Client: A tryptophan sits in a loop at this binding site, beside helices bearing leucines and an isoleucine. The protein is a MarR family transcriptional regulator from Alphaproteobacteria.

The target sequence is MGKTAIIDASKEPIDLGAGPAELNRCTAAAVRRAARRVTQVYDEALKPLGLTLPQYSVLANLLLIDGASVTELAAQLVVDRTTLTRNLGPLSRSGWVRLEPGADGRSRAVRLTDTGRLILASAVPAWQGAEVRIRAMLGETLAGDLRAASDQTVAALDREG

The starting minibinder, 90 residues long, is QAKLSKEEREELQKFVAENLDEAQVKELEDAGFFEKDPDSGKVAAALKKFRDPLNDVFEKLVAKAKEKNDSSALPHLQRIYRLFQKALQA

Here is the predicted structure of the unmutated complex.
Amino acid sequence: MGKTAIIDASKEPIDLGAGPAELNRCTAAAVRRAARRVTQVYDEALKPLGLTLPQYSVLANLLLIDGASVTELAAQLVVDRTTLTRNLGPLSRSGWVRLEPGADGRSRAVRLTDTGRLILASAVPAWQGAEVRIRAMLGETLAGDLRAASDQTVAALDREG
Amino acid sequence: QAKLSKEEREELQKFVAENLDEAQVKELEDAGFFEKDPDSGKVAAALKKFRDPLNDVFEKLVAKAKEKNDSSALPHLQRIYRLFQKALQA
């Protein structure tokens, strides 16, 4: 008697309130995993053209807002400026977009070049082929539900601002 | 990784020979671009040197097709430009 058991603090379990699997199951993680895997299908279809899905999206959105500022284009794509700038570099080096001084002198306008229109014309059928494959792999119901839930998620979060 | 077929390669080689000047064509020839079965990596490396001159050719040809309202030229230019991009990705 007389031995007080000294708990080794380095071995004392820290109670985190949940197991490791639960601590890795958040809505954001689920969305990111799904987005990454879905995006790979489109990236594979676009790869022979030297495009990723984000870069395709930049080119495709310039059909709507050619000459938009980097800020406006980032808002349209729902990405931050840093992410957009990272995607614009390769597109500019390939000759598919051109950056010009904006009207206000503080931001630059992004324009689609004629070779950018040419590569986009080839990319659209490749992108459409990936869309067909995704719908076939998921089935029409799951693919439709995924798009609808994604749109609803963005709308709900934008309302809460 | 994506390889051109023999027919596709010959189509791209013809376009390049017809649209670059003699010195540029000679430089590509020396780099092996016009070989019957060129290494795709060597072809890609050679073409990267001429990306800007070839983009300028395509820009001019698209502008010419638009000015002449020649809609049949654009599908051809689109096809060749796709082959060019595929060759660059090798």
């Amino acid at each position: 008697m007389g031995k007080t058991a000294i708990i080794d603090a380095s071995k004392e379990p820290i109670d985190l309130g949940a197991g490791p699997a639960e601590l890795n199951r958040c809505t954001a993680a689920a969305v990111r995993r799904a987005a990454r895997r879905v995006t790979q299908v489109y990236d594979e279809a676009l790869k022979p053209l030297g495009l990723t899905l984000p870069q395709y999206s930049v080119l495709a959105n310039l059909l709507l807002i050619d000459g938009a500022s980097v800020t406006e284009l980032a808002a349209q794509l729902v990405v931050d400026r840093t992410t957009l700038t990272r995607n614009l570099g390769p597109l500019s080096r390939s000759g598919w977009v051109r950056l010009e001084p904006g009207a206000d002198g503080r931001s630059r306008a992004v324009r689609l070049t004629d070779t950018g229109r040419l590569i986009l014309a080839s990319a659209v059928p490749a992108w459409q082929g990936a869309e067909v494959r995704i719908r076939a792999m998921l089935g029409e119901t799951l693919a439709g539900d995924l798009r609808a839930a994604s749109d609803q998620t963005v709308a709900a979060l934008d309302r809460e601002g | 990784q994506a390889k051109l077929s023999k027919e596709e390669r010959e189509e791209l080689q013809k376009f390049v020979a017809e649209n670059l000047d003699e010195a540029q064509v000679k430089e590509l020839e020396d780099a092996g671009f016009f070989e019957k079965d060129p290494d795709s990596g060597k072809v890609a490396a050679a073409l990267k040197k001429f990306r800007d001159p070839l983009n300028d050719v395509f820009e001019k040809l698209v502008a010419k097709a638009k000015e002449k309202n020649d809609s049949s030229a654009l599908p051809h230019l689109q096809r060749i430009y796709r082959l060019f991009q595929k060759a660059l990705q090798a």

How does the binder sit?

Consultant: Its helices 3 and 4 face that tryptophan, W96, and the target's stretches from K47 to G50 and D114 to S122. Every structure and outcome here is computed by prediction, and none is measured.

Client: The first round edits the binder from Q to V at position 78, in helix 4. The glutamine touches the target's A121 and S122 and hydrogen-bonds to the A121 backbone. What happens?

Consultant: The edit is predicted to be neutral, so the starting design remains the current lead. Valine still touches A121, and its backbone hydrogen-bonds to S122, which may offset the lost bond.

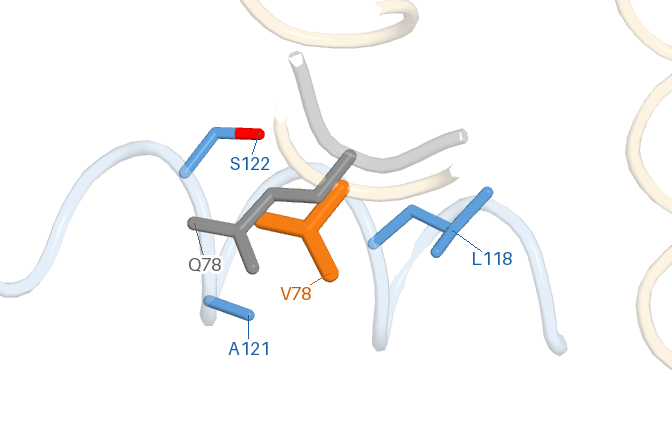
Q to V at position 78 near target L118, A121 and S122, with the old side chain gray, the new one orange and target residues blue. Throughout, dashed lines are the polar contacts of just the one model drawn; the discussion ignores those that don't recur across predictions.

Client: What about K to R at position 66, in helix 3, where lysine forms a salt bridge with the target's D114?

Consultant: Predicted affinity holds steady, and lysine stays. Arginine forms the same bridge, so either positive side chain seems to serve.

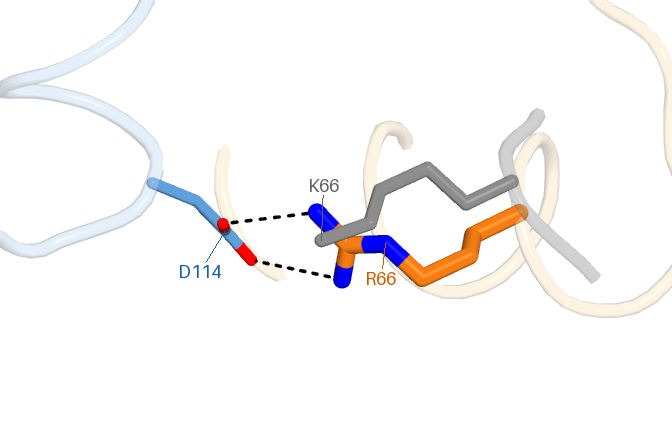
K to R at position 66, with target D114.

Client: R82 in the binder's helix 4 rests against the target's L49 and S122. How does R to Y at position 82 fare?

Consultant: It is computed to make little difference and is not kept. Tyrosine covers the same residues, suggesting that this spot offers surface contact without needing a charge.

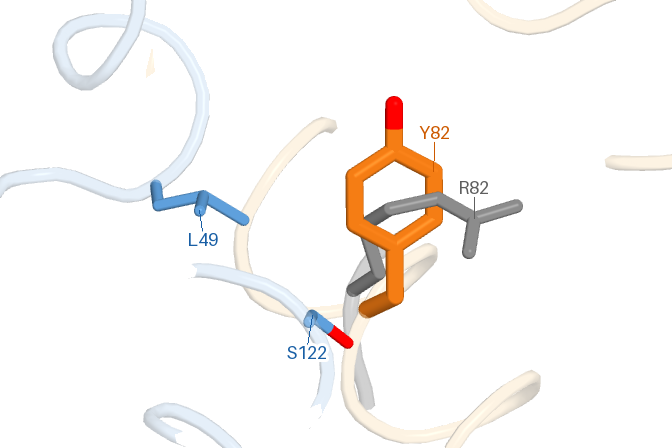
R to Y at position 82, with target L49 and S122.

Client: Next is N to L at position 55, in helix 3. The asparagine hydrogen-bonds to the backbone of target S94 and touches T115.

Consultant: That is predicted to be strongly deleterious, and the binder no longer has a reliable placement. Leucine is similar in size, but its side chain cannot hydrogen-bond, so the link to S94 probably matters.

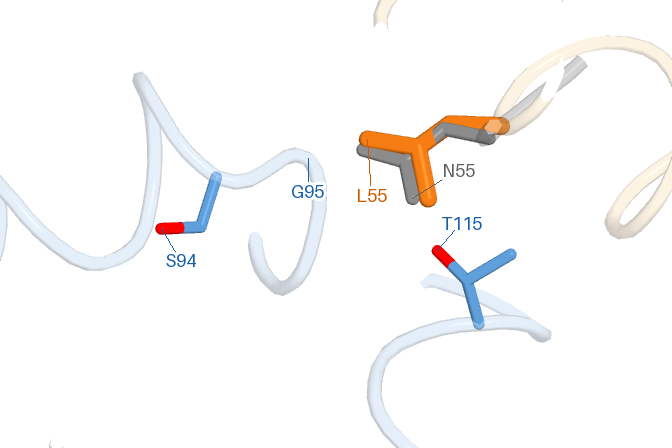
N to L at position 55, with target S94, G95 and T115.

Client: And F to Y at position 58, where the helix 3 phenylalanine lies against the target's L118?

Consultant: Predicted affinity falls sharply, with no trustworthy arrangement of the complex. Tyrosine adds only a hydroxyl, which may crowd this nonpolar contact or be buried without a partner.

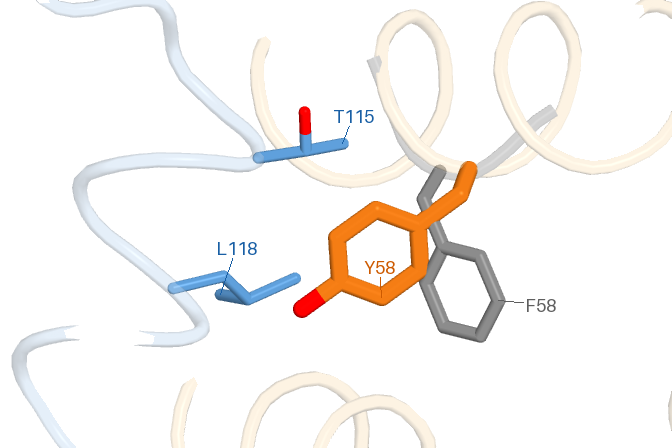
F to Y at position 58, with the variant overlaid on the earlier pose beside target T115 and L118.

Client: The binder's first residue, in a loop, just grazes the target's K47. What does Q to T at position 1 do?

Consultant: It is predicted to leave binding about the same, and the current lead stands. Threonine makes no lasting contact, so that light touch apparently adds little.

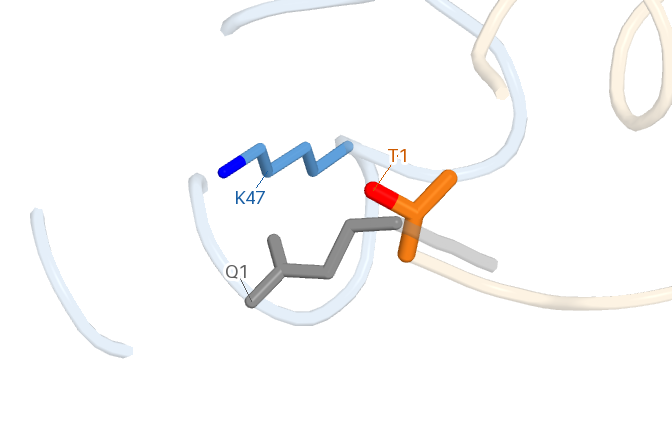
Q to T at position 1, with target K47.

Client: What of S to A at position 72, a helix 4 residue with no consistent target contact?

Consultant: This is also computed to be neutral and is set aside. Alanine generally suits helices, but like the serine it stays clear of the target.

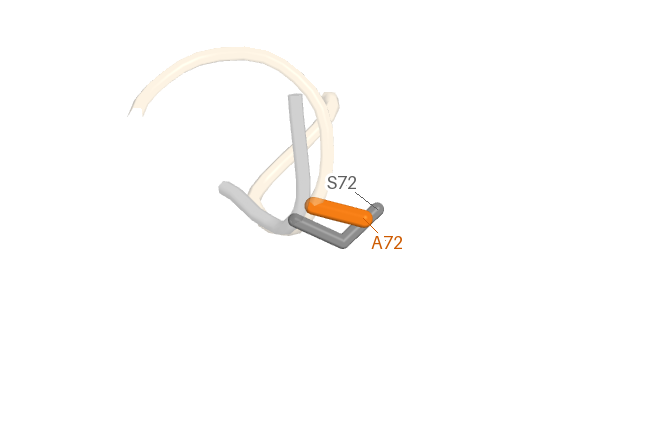
S to A at position 72, with no target residue near enough to draw.

Client: Farther along helix 4, Q89 touches the target's G50. This round makes the edit Q to G at position 89.

Consultant: It is predicted to diminish binding, so glutamine stays. Glycine has no side chain to reach the target, and its flexibility may also loosen the end of the helix.

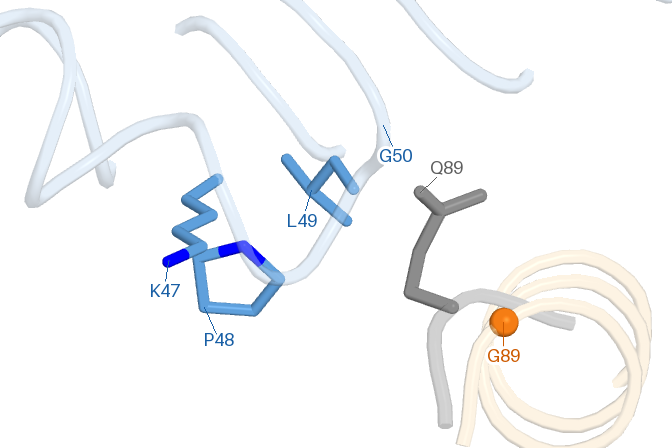
Q to G at position 89, with target K47, P48, L49 and G50.

Client: How about K to I at position 86, in helix 4, where lysine leans on the target's P48?

Consultant: Predicted affinity rises, and this becomes the current lead. Isoleucine only brushes P48, so the contacts do not explain the gain. Removing a positive charge near the target's K47 could help, but that is conjecture.

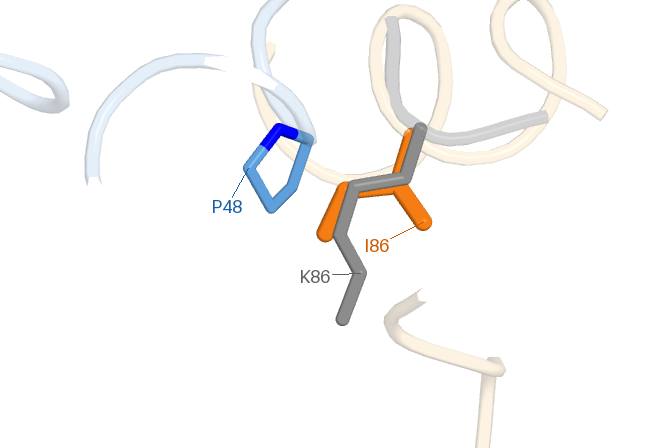
K to I at position 86, with target P48.

Client: With I86 in place, the binder's Y81 in helix 4 hydrogen-bonds to target W96 and nestles against it, T115, L118 and I119. What follows from Y to L at position 81?

Consultant: The edit is computed to be highly unfavorable, and the binder's position becomes uncertain. Leucine is hydrophobic, but it probably cannot fill the ring's space, and it has no hydroxyl for W96.

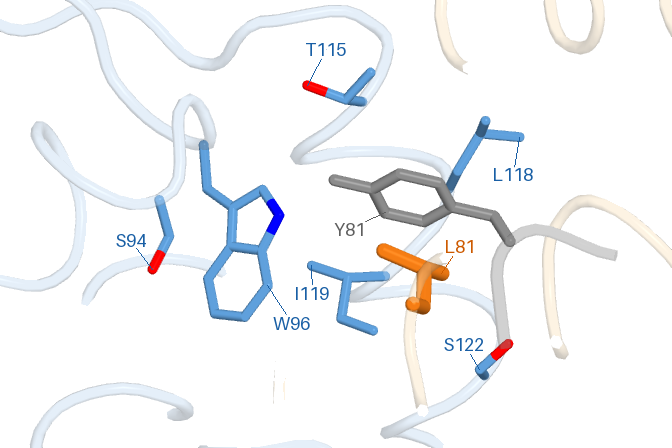
Y to L at position 81, with the variant overlaid on the earlier pose beside target S94, W96, T115, L118, I119 and S122.

Client: One helical turn away, the binder's Q85 contacts the target's W96 and I119. What about Q to F at position 85?

Consultant: It is predicted to diminish binding greatly, leaving no dependable pose. Those nonpolar neighbors might seem to suit phenylalanine, but a rigid ring may not fit where a slender, flexible glutamine does.

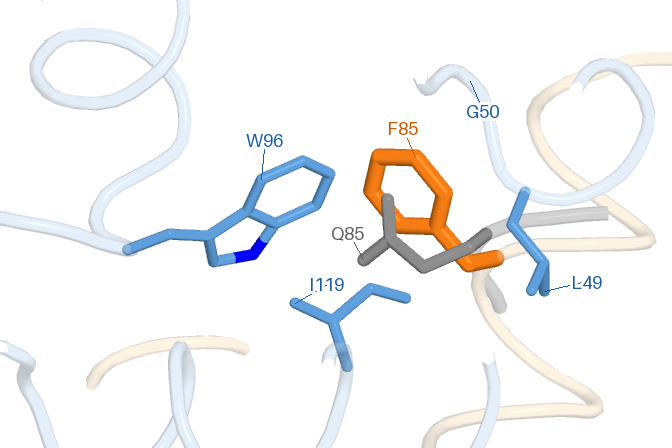
Q to F at position 85, with target L49, G50, W96 and I119.

Client: In the current lead, the binder's Q89 touches the target's P48, L49 and G50. What comes of Q to N at position 89?

Consultant: This is predicted to be beneficial, and it joins I86 in a new current lead. Asparagine hydrogen-bonds to the P48 backbone, while the binder's Q85 regains contact with L49. The shorter side chain probably positions its amide better, whereas glycine had no amide to offer.

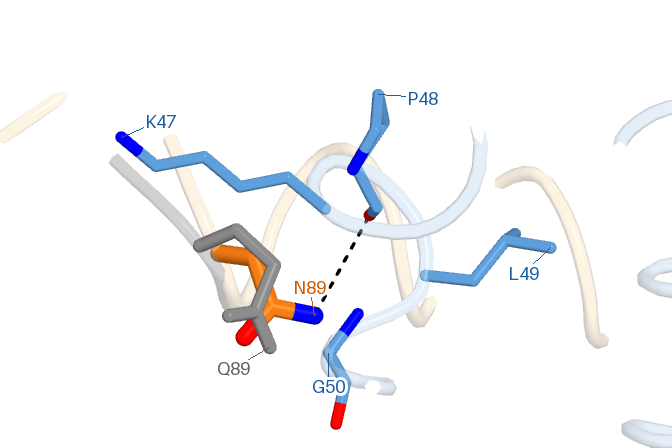
Q to N at position 89, with target K47, P48, L49 and G50.

Client: The binder's Q85 now lies against target L49, W96 and I119. How does Q to A at position 85 turn out?

Consultant: Predicted affinity falls steeply, and no convincing complex emerges. Alanine likely leaves a gap. Taken with phenylalanine, this suggests the spot needs glutamine's size, its polar tip, or both.

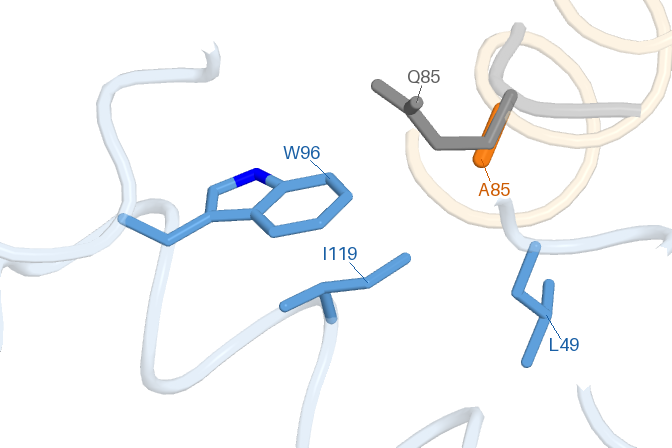
Q to A at position 85, with the variant overlaid on the earlier pose beside target L49, W96 and I119.

Client: And Y to E at position 81? The tyrosine still hydrogen-bonds to target W96 and contacts T115, L118 and I119.

Consultant: The edit is predicted to be severely deleterious, again without a credible placement. Glutamate can accept hydrogen bonds, but it would put a charge among nonpolar side chains. Both replacements lack the ring and its hydroxyl, so the combination seems important.

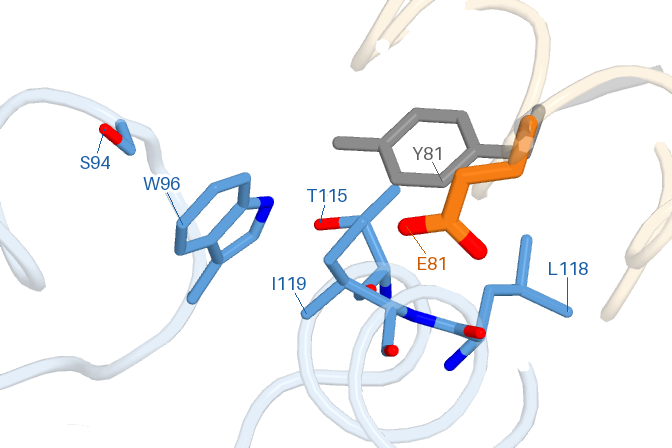
Y to E at position 81, with the variant overlaid on the earlier pose beside target S94, W96, T115, L118 and I119.

Client: In helix 3, the binder's R51 rests on the target's S94. What is the effect of R to D at position 51?

Consultant: It is computed to be very unfavorable, so arginine stays. Aspartate makes no stable target contact. Shorter reach or reversed charge could be responsible, though the lost contact alone hardly explains so large a drop.

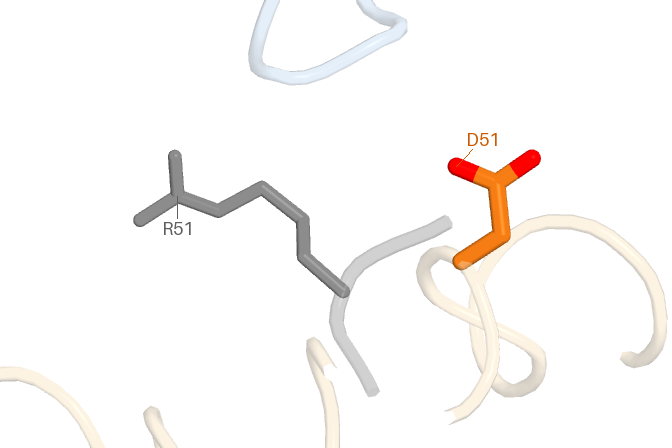
R to D at position 51, with the old binder overlaid on the new pose and no target residue near enough to draw.

Client: Which design comes out best overall?

Consultant: The one carrying K to I at position 86 and Q to N at position 89. It is predicted to bind better than the start, and its interface is modelled with confidence.

Its sequence is QAKLSKEEREELQKFVAENLDEAQVKELEDAGFFEKDPDSGKVAAALKKFRDPLNDVFEKLVAKAKEKNDSSALPHLQRIYRLFQIALNA

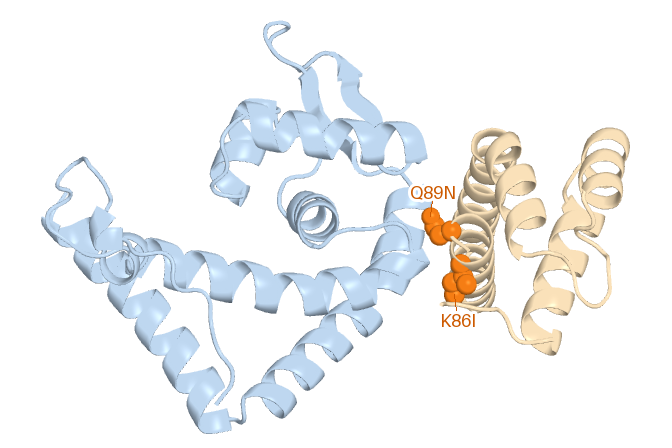
The whole final complex, with the target pale blue, the binder pale orange and side chains that differ from the start as orange spheres.

Client: So what does this target want from a binder?

Consultant: The predictions favor a closely fitted core around the target's W96, L118 and I119, with tyrosine at binder position 81, phenylalanine at 58 and glutamine at 85. Around that core they favor asparagines at 55 and 89, bonding to the target's backbone at S94 and P48, along with arginine at 51 and isoleucine over lysine at 86.

Either lysine or arginine at 66 pairs with the target's D114. The binder's E59 hydrogen-bonds to target D114 and T115, despite sharing the aspartate's charge, and its V62 touches D114 and L118, but neither is tested by an edit. Positions 1, 72, 78 and 82 tolerate the replacements tried.

The predictions argue against losing the tyrosine at 81, adding a hydroxyl at 58, or putting a bulky ring or a tiny side chain at 85. They also disfavor leucine at 55, aspartate at 51 and glycine at 89.